# Mutating a nanobody against a HicB-like antitoxin

The target was a HicB-like antitoxin domain-containing protein from Alphaproteobacteria, and the binder was a nanobody.

Target sequence: MAYYTAILHRGGDDSIGVSFPDLPGCIAQGDSVDAALVSAEDAATFHVEGLIEAGEAVPVARSLDALRADPEFFDDFAGNIAVVLVPLTIPSRSVRVNLTFDENLLAAIDRAAERTGASRSGFLADAARAKLTAA

Starting nanobody: DVQLVESGGGLVQAGGSLGLSCAASGTDISKNQMGWYRQAPGKQREMVATSYRDRPPRYADSAKGRFTISRDNAKNTVYLQMNSLKPEDTAVYYCNYIVILGGGRYENYWGQGTQVTVSS

Backbone model:
Amino acid sequence: MAYYTAILHRGGDDSIGVSFPDLPGCIAQGDSVDAALVSAEDAATFHVEGLIEAGEAVPVARSLDALRADPEFFDDFAGNIAVVLVPLTIPSRSVRVNLTFDENLLAAIDRAAERTGASRSGFLADAARAKLTAA
Amino acid sequence: DVQLVESGGGLVQAGGSLGLSCAASGTDISKNQMGWYRQAPGKQREMVATSYRDRPPRYADSAKGRFTISRDNAKNTVYLQMNSLKPEDTAVYYCNYIVILGGGRYENYWGQGTQVTVSS
Repeated sequence: MAYYTAILHRGGDDSIGVSFPDLPGCIAQGDSVDAALVSAEDAATFHVEGLIEAGEAVPVARSLDALRADPEFFDDFAGNIAVVLVPLTIPSRSVRVNLTFDENLLAAIDRAAERTGASRSGFLADAARAKLTAA
Repeated sequence: DVQLVESGGGLVQAGGSLGLSCAASGTDISKNQMGWYRQAPGKQREMVATSYRDRPPRYADSAKGRFTISRDNAKNTVYLQMNSLKPEDTAVYYCNYIVILGGGRYENYWGQGTQVTVSS
């Protein structure tokens, strides 16, 4: 369980926008604070799951003190309407490994991954999970 | 003056395909989150696909495997390729642009919408 800082912003239409300093580009919105927070949890969950499926590192949730000291977020913290912590269940951390494959098999893997929008690592992880549950 | 103009909607038979476009002006989409939402009659507007600057796109469960969001930064345009369309996909489709301004504010822009109708 990790807690990611979420910053709430007001829109001109009184809707609520939510940004995550440690999940750059993860933005959610809703017509109320409650709706925006539900949307934010869903968006952050999808964001983190997508990183894991792509074989990318999940950013560490920094402390609030560290975030407030980051110049990139000074404006966000100066005028937000609220700062909250959003709990996420984070699967096991990705570990970099080196593997050797038959050249033709690896090419087939890459083509299959591309068809589904997955990375090489994501495809292989999915295949391994399927094999493990079939055993 | 941010403007978003959707196009490409229409009537299509179930199993068919449509490509939607959203031409943006007054902003540079290459640096921002863009998305497609849809609203069927009597339902709430729902996210269909989100395109991030530096991450893989996110899709609603109902769209995964059938829809593809992409962008052409040179044309300042975002696309939604919809394949294997179902009658349940019938809705007005909206392009969306969100930017966090700081200072307690964000901006949320929507296009006029384009109608997609999928006949059985």

The site spanned the target's strands around His9, Ser15 and Gln29, the loop from Pro24 to Ile27, and helical stretches around His47 and Asp75. Residues are numbered sequentially along each chain, without an antibody scheme. All structures and binding changes here were computational predictions, not experimental observations. Each step mutated one nanobody residue in the working design, the best version so far, and was compared with that design.

Step 1. Y106W enlarged a CDR3 tyrosine that lay against the target's His9 to Gly11 and Ser15 to Gly17, with a hydrogen bond to Ser15 and a backbone bond to Arg10. The variant was less likely to bind, by the model, and was dropped. It had no reliable docked position, so poor accommodation of the larger ring was only a guess.

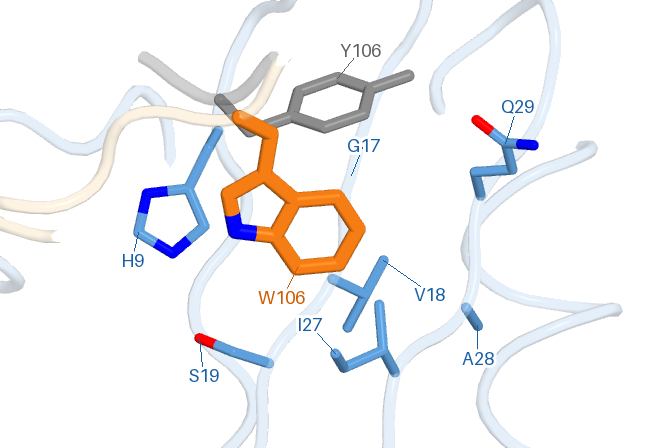
Y106W near the target's His9, Gly17 and Gln29, with the old side chain gray, the new one orange and target residues blue. The close-ups each come from a single predicted structure, whose polar contacts are dashed; a bond that most other predictions lack is treated as absent in the text.

Step 2. Q33W replaced a CDR1 glutamine that rested on the target's Ile27 and hydrogen-bonded to its backbone. This was expected to help greatly, and it became the working design. Tryptophan covered both Gly25 and Ile27 and bonded to the Gly25 backbone, while the nanobody's Arg58 gained bonds to the target's His47. Glycine leaves the backbone exposed, which probably suited a broad ring carrying its own hydrogen-bond donor.

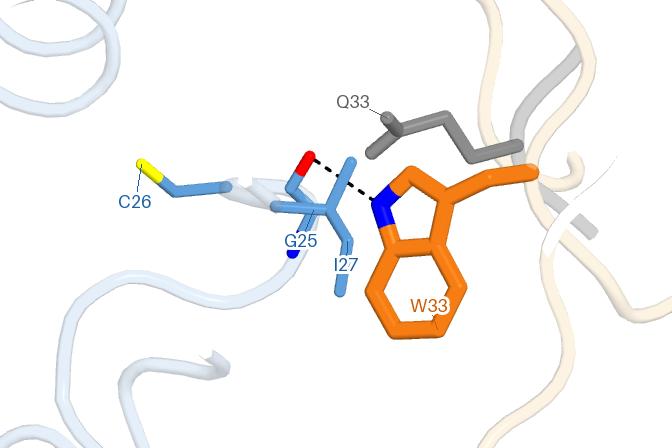
Q33W beside the target's Gly25, Cys26 and Ile27.

Step 3. R55Y exchanged a CDR2 arginine lying against the target's Pro24. Predicted binding was essentially unchanged, so arginine stayed. Tyrosine made the same contact, suggesting that either side chain could cover the proline. The nanobody's Arg58 lost its bonds to His47, at no evident net cost.

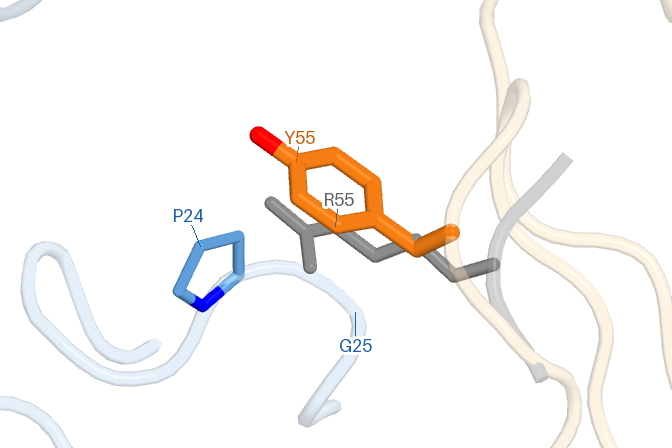
R55Y with the target's Pro24 and Gly25.

Step 4. R58F changed the CDR2 arginine that touched the target's His47, Gly50 and Leu51 and bonded to both the side chain and backbone of His47. The model made binding much less likely, and the mutation was discarded. Phenylalanine still reached His47 and Gly50 but could form neither bond, so this spot may have favored a polar group.

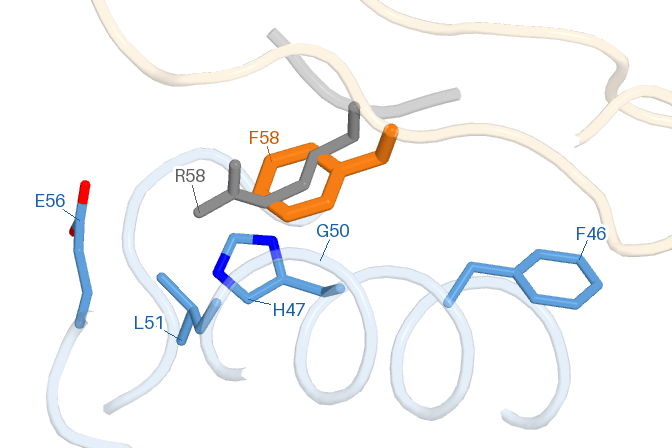
R58F among the target's Phe46, His47, Gly50 and Leu51.

Step 5. P56N removed a CDR2 proline that only grazed the target's Glu56. It was expected to hurt and was not kept, although asparagine added a hydrogen bond to that glutamate. Proline's rigidity may have been worth more to the loop than the new bond.

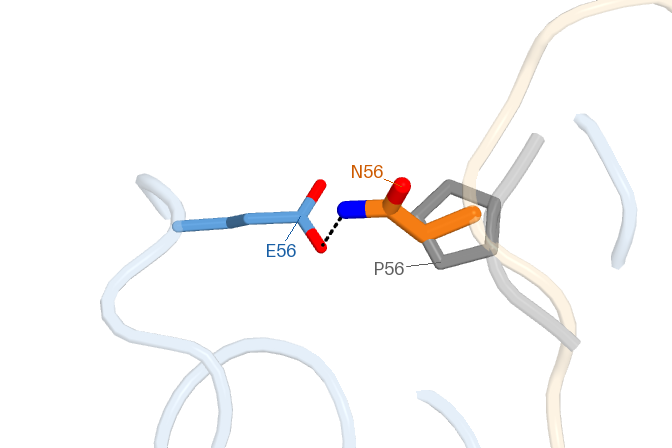
P56N next to the target's Glu56.

Step 6. Y106H put a smaller ring in place of the tyrosine spanning the target's His9 and Ser15 strands. Binding became far less likely in the model, and tyrosine remained. Histidine still hydrogen-bonded to Ser15 and added a bond to the Gly11 backbone, but it lost the His9 contact and the backbone pairing with Arg10. Polar bonds apparently could not make up for a poorer fit.

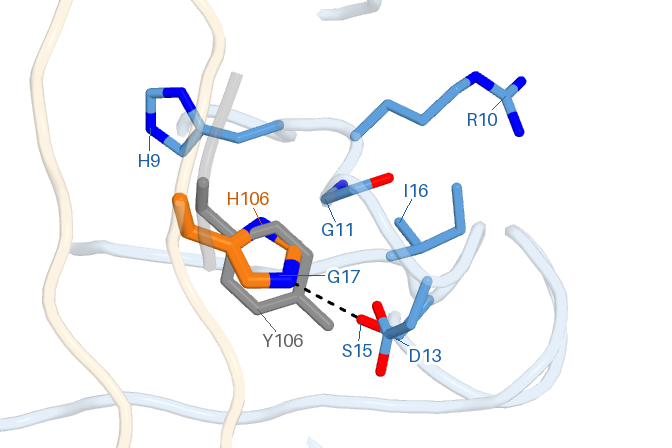
Y106H with the target's His9, Arg10, Gly11 and Ser15.

Step 7. G103W added a large side chain to a CDR3 glycine whose only contact was a backbone bond with the target's Asp75. By the model, this variant was more likely to bind, and it took over as the working design. Tryptophan preserved the bond and settled against Asp75, Ala78 and Gly79, probably burying surface that glycine had left uncovered.

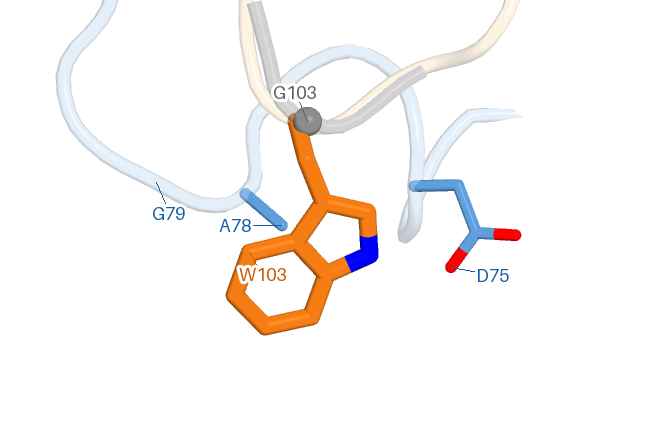
G103W alongside the target's Asp75, Ala78 and Gly79.

Step 8. Y52A trimmed a CDR2 tyrosine in contact with the target's Gly25. The change was expected to hurt badly and was set aside. Alanine still touched Gly25, but the nanobody's Trp33 no longer did. The tyrosine ring may therefore have supported that tryptophan.

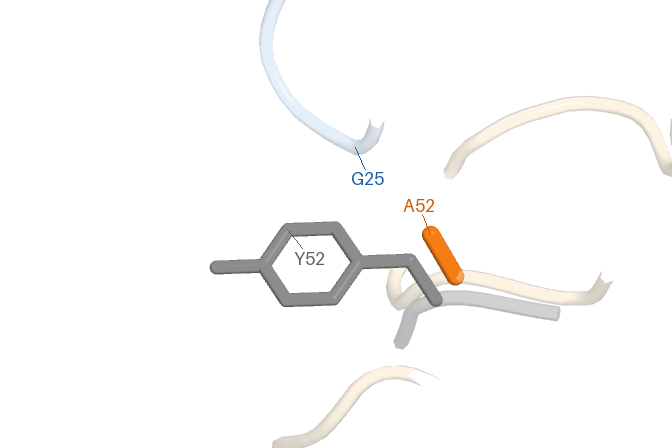
Y52A near the target's Gly25.

Step 9. Y106K swapped the tyrosine bonded to the target's Arg10 and Ser15 for a flexible, positive chain. The lysine version was much less likely to bind, by the model, and went no further. No trustworthy arrangement of the complex emerged, though losing the flat ring was a plausible cause.

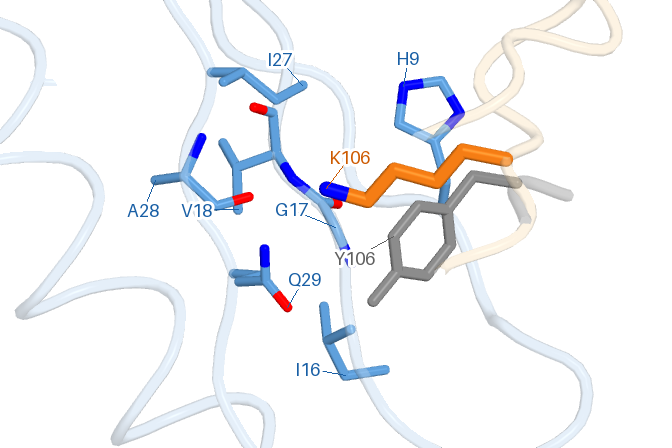
Y106K laid onto the earlier design's pose, with the target's His9, Ile16 and Gly17.

Step 10. Y59D placed an acid at a CDR2 position that just brushed the target's Phe46. The model expected it to hurt, so the working design stood. Aspartate brushed Phe46 too, and farther away the nanobody's Trp103 lost touch with the target's Gly79. These small shifts did not clearly explain the result.

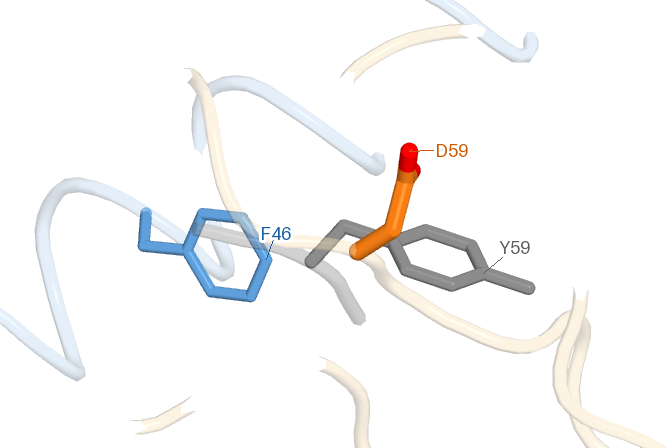
Y59D beside the target's Phe46.

Step 11. P56I introduced a branched hydrophobic residue where proline skimmed the target's Glu56. Binding was less likely, by the model, and proline was retained. Isoleucine made fuller contact with the glutamate. As with asparagine, added contact did not pay, again hinting that proline helped shape the loop.

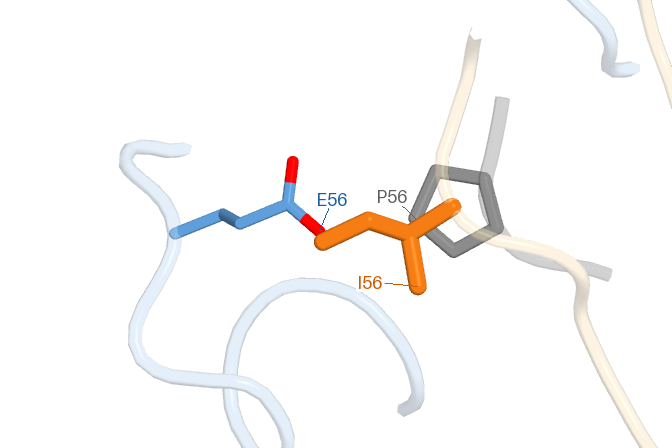
P56I with the target's Glu56.

Step 12. Y106V shortened the residue covering the target's His9 to Gly11 and Ser15 to Gly17. Valine was expected to hurt severely and was rejected. The model could not place this nanobody with confidence, perhaps because so small a side chain could not bridge both stretches.

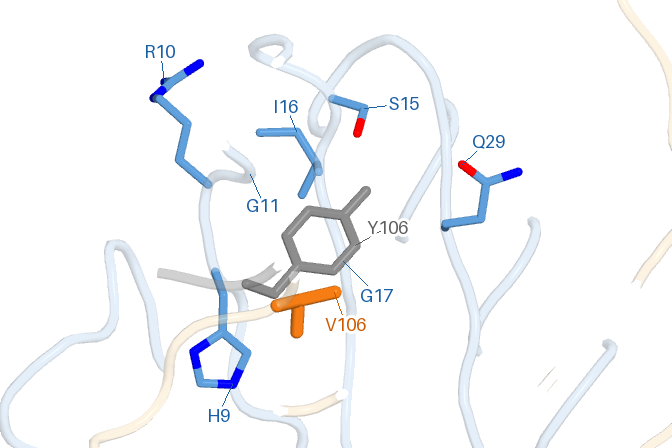
Y106V facing the target's His9, Arg10, Ser15 and Gly17.

Step 13. Y106D replaced the same tyrosine, a hydrogen-bond partner of the target's Ser15, with a short acid. The predicted chance of binding fell sharply, and the mutation was abandoned. Again the docking was uncertain. Aspartate can accept hydrogen bonds, but it presumably offered too little surface.

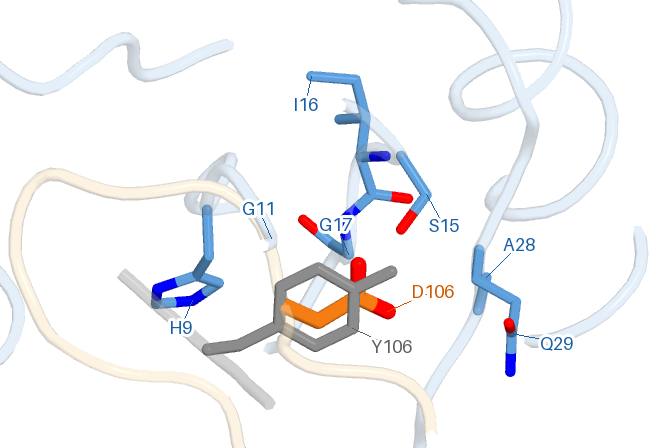
Y106D laid onto the earlier design's pose, with the target's His9, Gly11 and Ser15.

Step 14. I98K charged a CDR3 position where isoleucine met the target's Ile27. This was expected to hurt, and isoleucine stayed. Lysine kept that contact and bonded to the target's Gln29, but the nanobody's Tyr37 and Asn96 both lost their bonds to Gln29. The new bond seemed to come at the expense of existing ones.

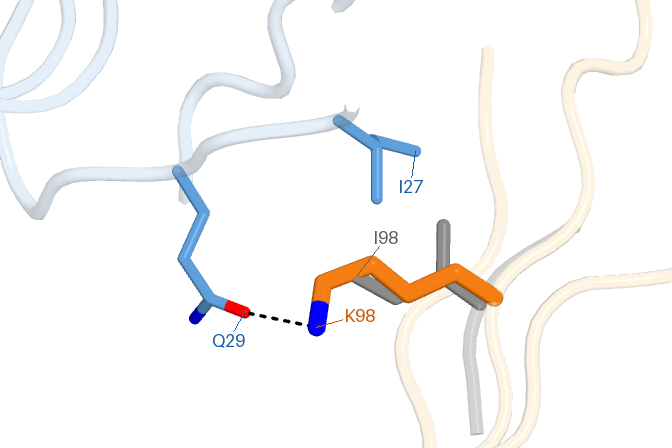
I98K with the target's Ile27 and Gln29.

Step 15. N108D turned a CDR3 amide, hydrogen-bonded to the target's Gln29, into an acid. The model judged the variant less likely to bind, and it was not adopted. Aspartate held the bond but sat near the target's Asp13, where like charges probably repelled. The nanobody's Tyr37 and Asn96 also lost their Gln29 bonds.

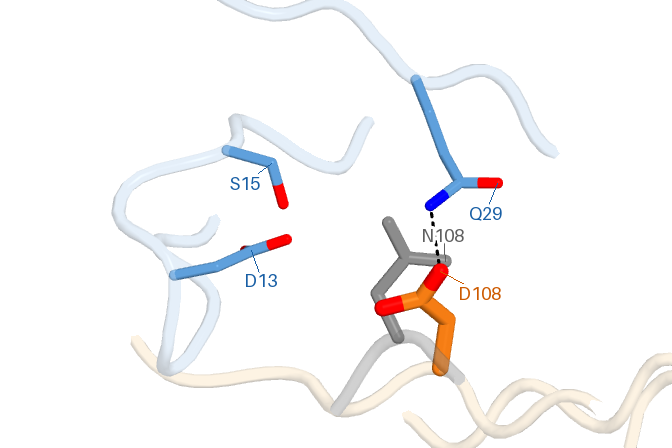
N108D among the target's Asp13, Ser15 and Gln29.

Step 16. G104P stiffened a CDR3 glycine whose backbone paired with the target's Arg10. It was expected to do serious harm, so glycine was kept. The nanobody shifted, the pairing vanished, and proline only skimmed the target's His9, Asp75 and Ala78. Proline lacks a backbone NH and restricts the chain's shape, and either could have broken the pairing.

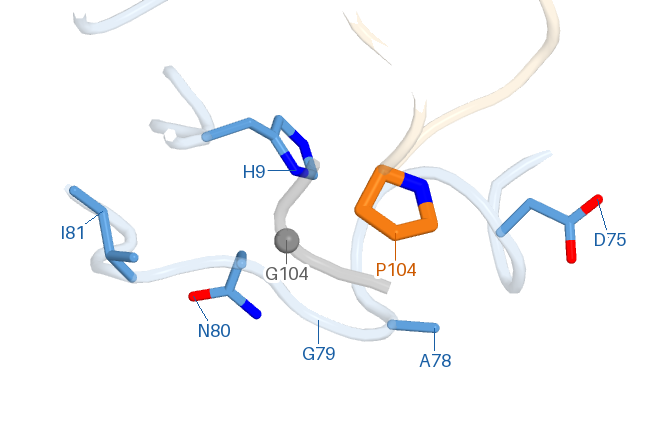
G104P near the target's His9, Asp75 and Ala78.

Step 17. R58D reversed the charge of the arginine that bonded to the target's His47 and touched Gly50. The result was more likely to bind, by the model, and became the working design. Aspartate kept a bond to the His47 side chain, while the nanobody's Arg55 gained one to the target's Pro24 backbone. Set beside phenylalanine, this suggested that a polar partner for His47 mattered more than size or positive charge.

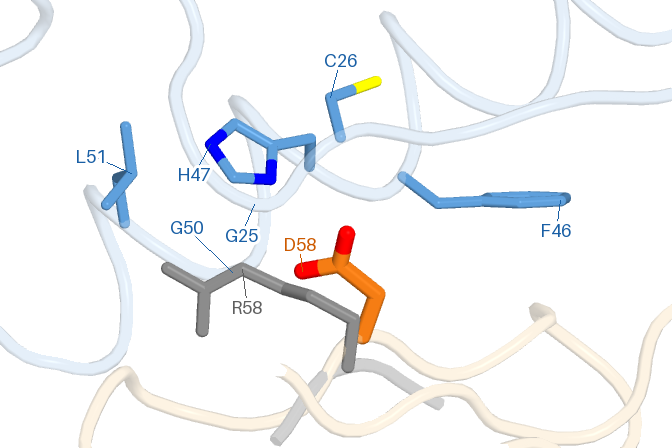
R58D with the target's Phe46, His47 and Gly50.

Step 18. Y106I put a branched aliphatic chain in place of the tyrosine lying across the target's His9 and Ser15 strands. The model expected it to hurt a great deal, and it was left out. Isoleucine retained the Arg10 backbone bond and touched His9 and Gly11, but lost all contact with Ser15 to Gly17. Holding just one strand appeared insufficient.

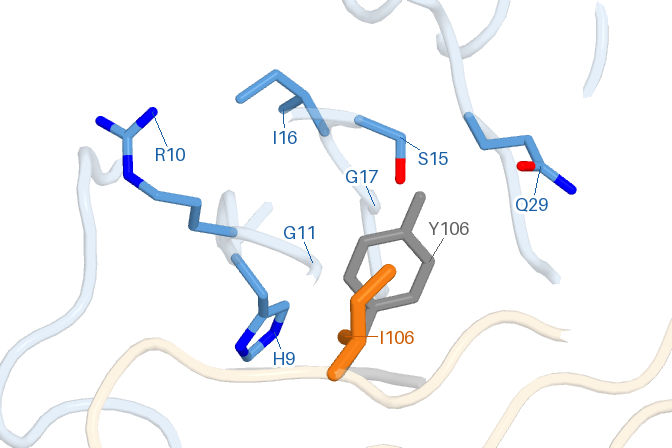
Y106I beside the target's His9, Arg10, Gly11 and Ser15.

The best design overall carried Q33W/R58D/G103W. It had a confidently modelled interface and was predicted to be far more likely to bind than the starting nanobody.

Final nanobody: DVQLVESGGGLVQAGGSLGLSCAASGTDISKNWMGWYRQAPGKQREMVATSYRDRPPDYADSAKGRFTISRDNAKNTVYLQMNSLKPEDTAVYYCNYIVILGWGRYENYWGQGTQVTVSS

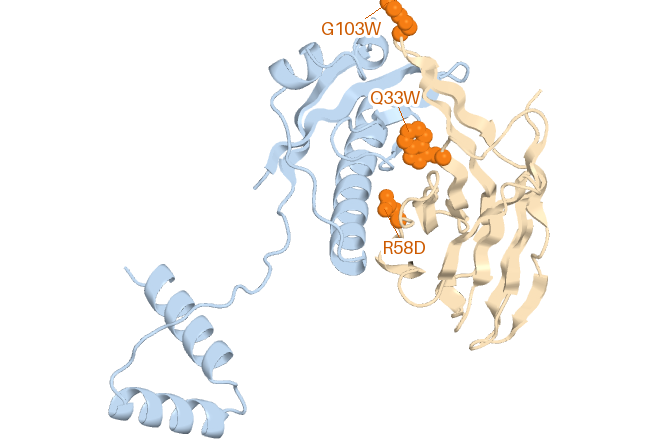
The whole final complex, with the target pale blue, the nanobody pale orange and the side chains that differ from the start as orange spheres.

For this target, the predictions favored a nanobody anchored by aromatic rings. Tyr106 covered the target's His9 and Ser15 strands and bonded to Ser15, and every replacement tried was expected to hurt. Trp33 and Tyr52 lay on the target's Gly25 loop, and Trp103 on its Asp75 and Ala78. Around those anchors, the model preferred glycine at nanobody position 104 for backbone pairing with the target's Arg10, hydrophobic Ile98 against its Ile27, neutral Asn108 at its Gln29, and a hydrogen-bonding side chain at 58, ideally aspartate, facing its His47. Position 55 accepted arginine or tyrosine. The predictions argued against shrinking Tyr52, replacing Pro56, putting phenylalanine at 58 or proline at 104, and adding a positive charge at 98 or an acid at 59 or 108.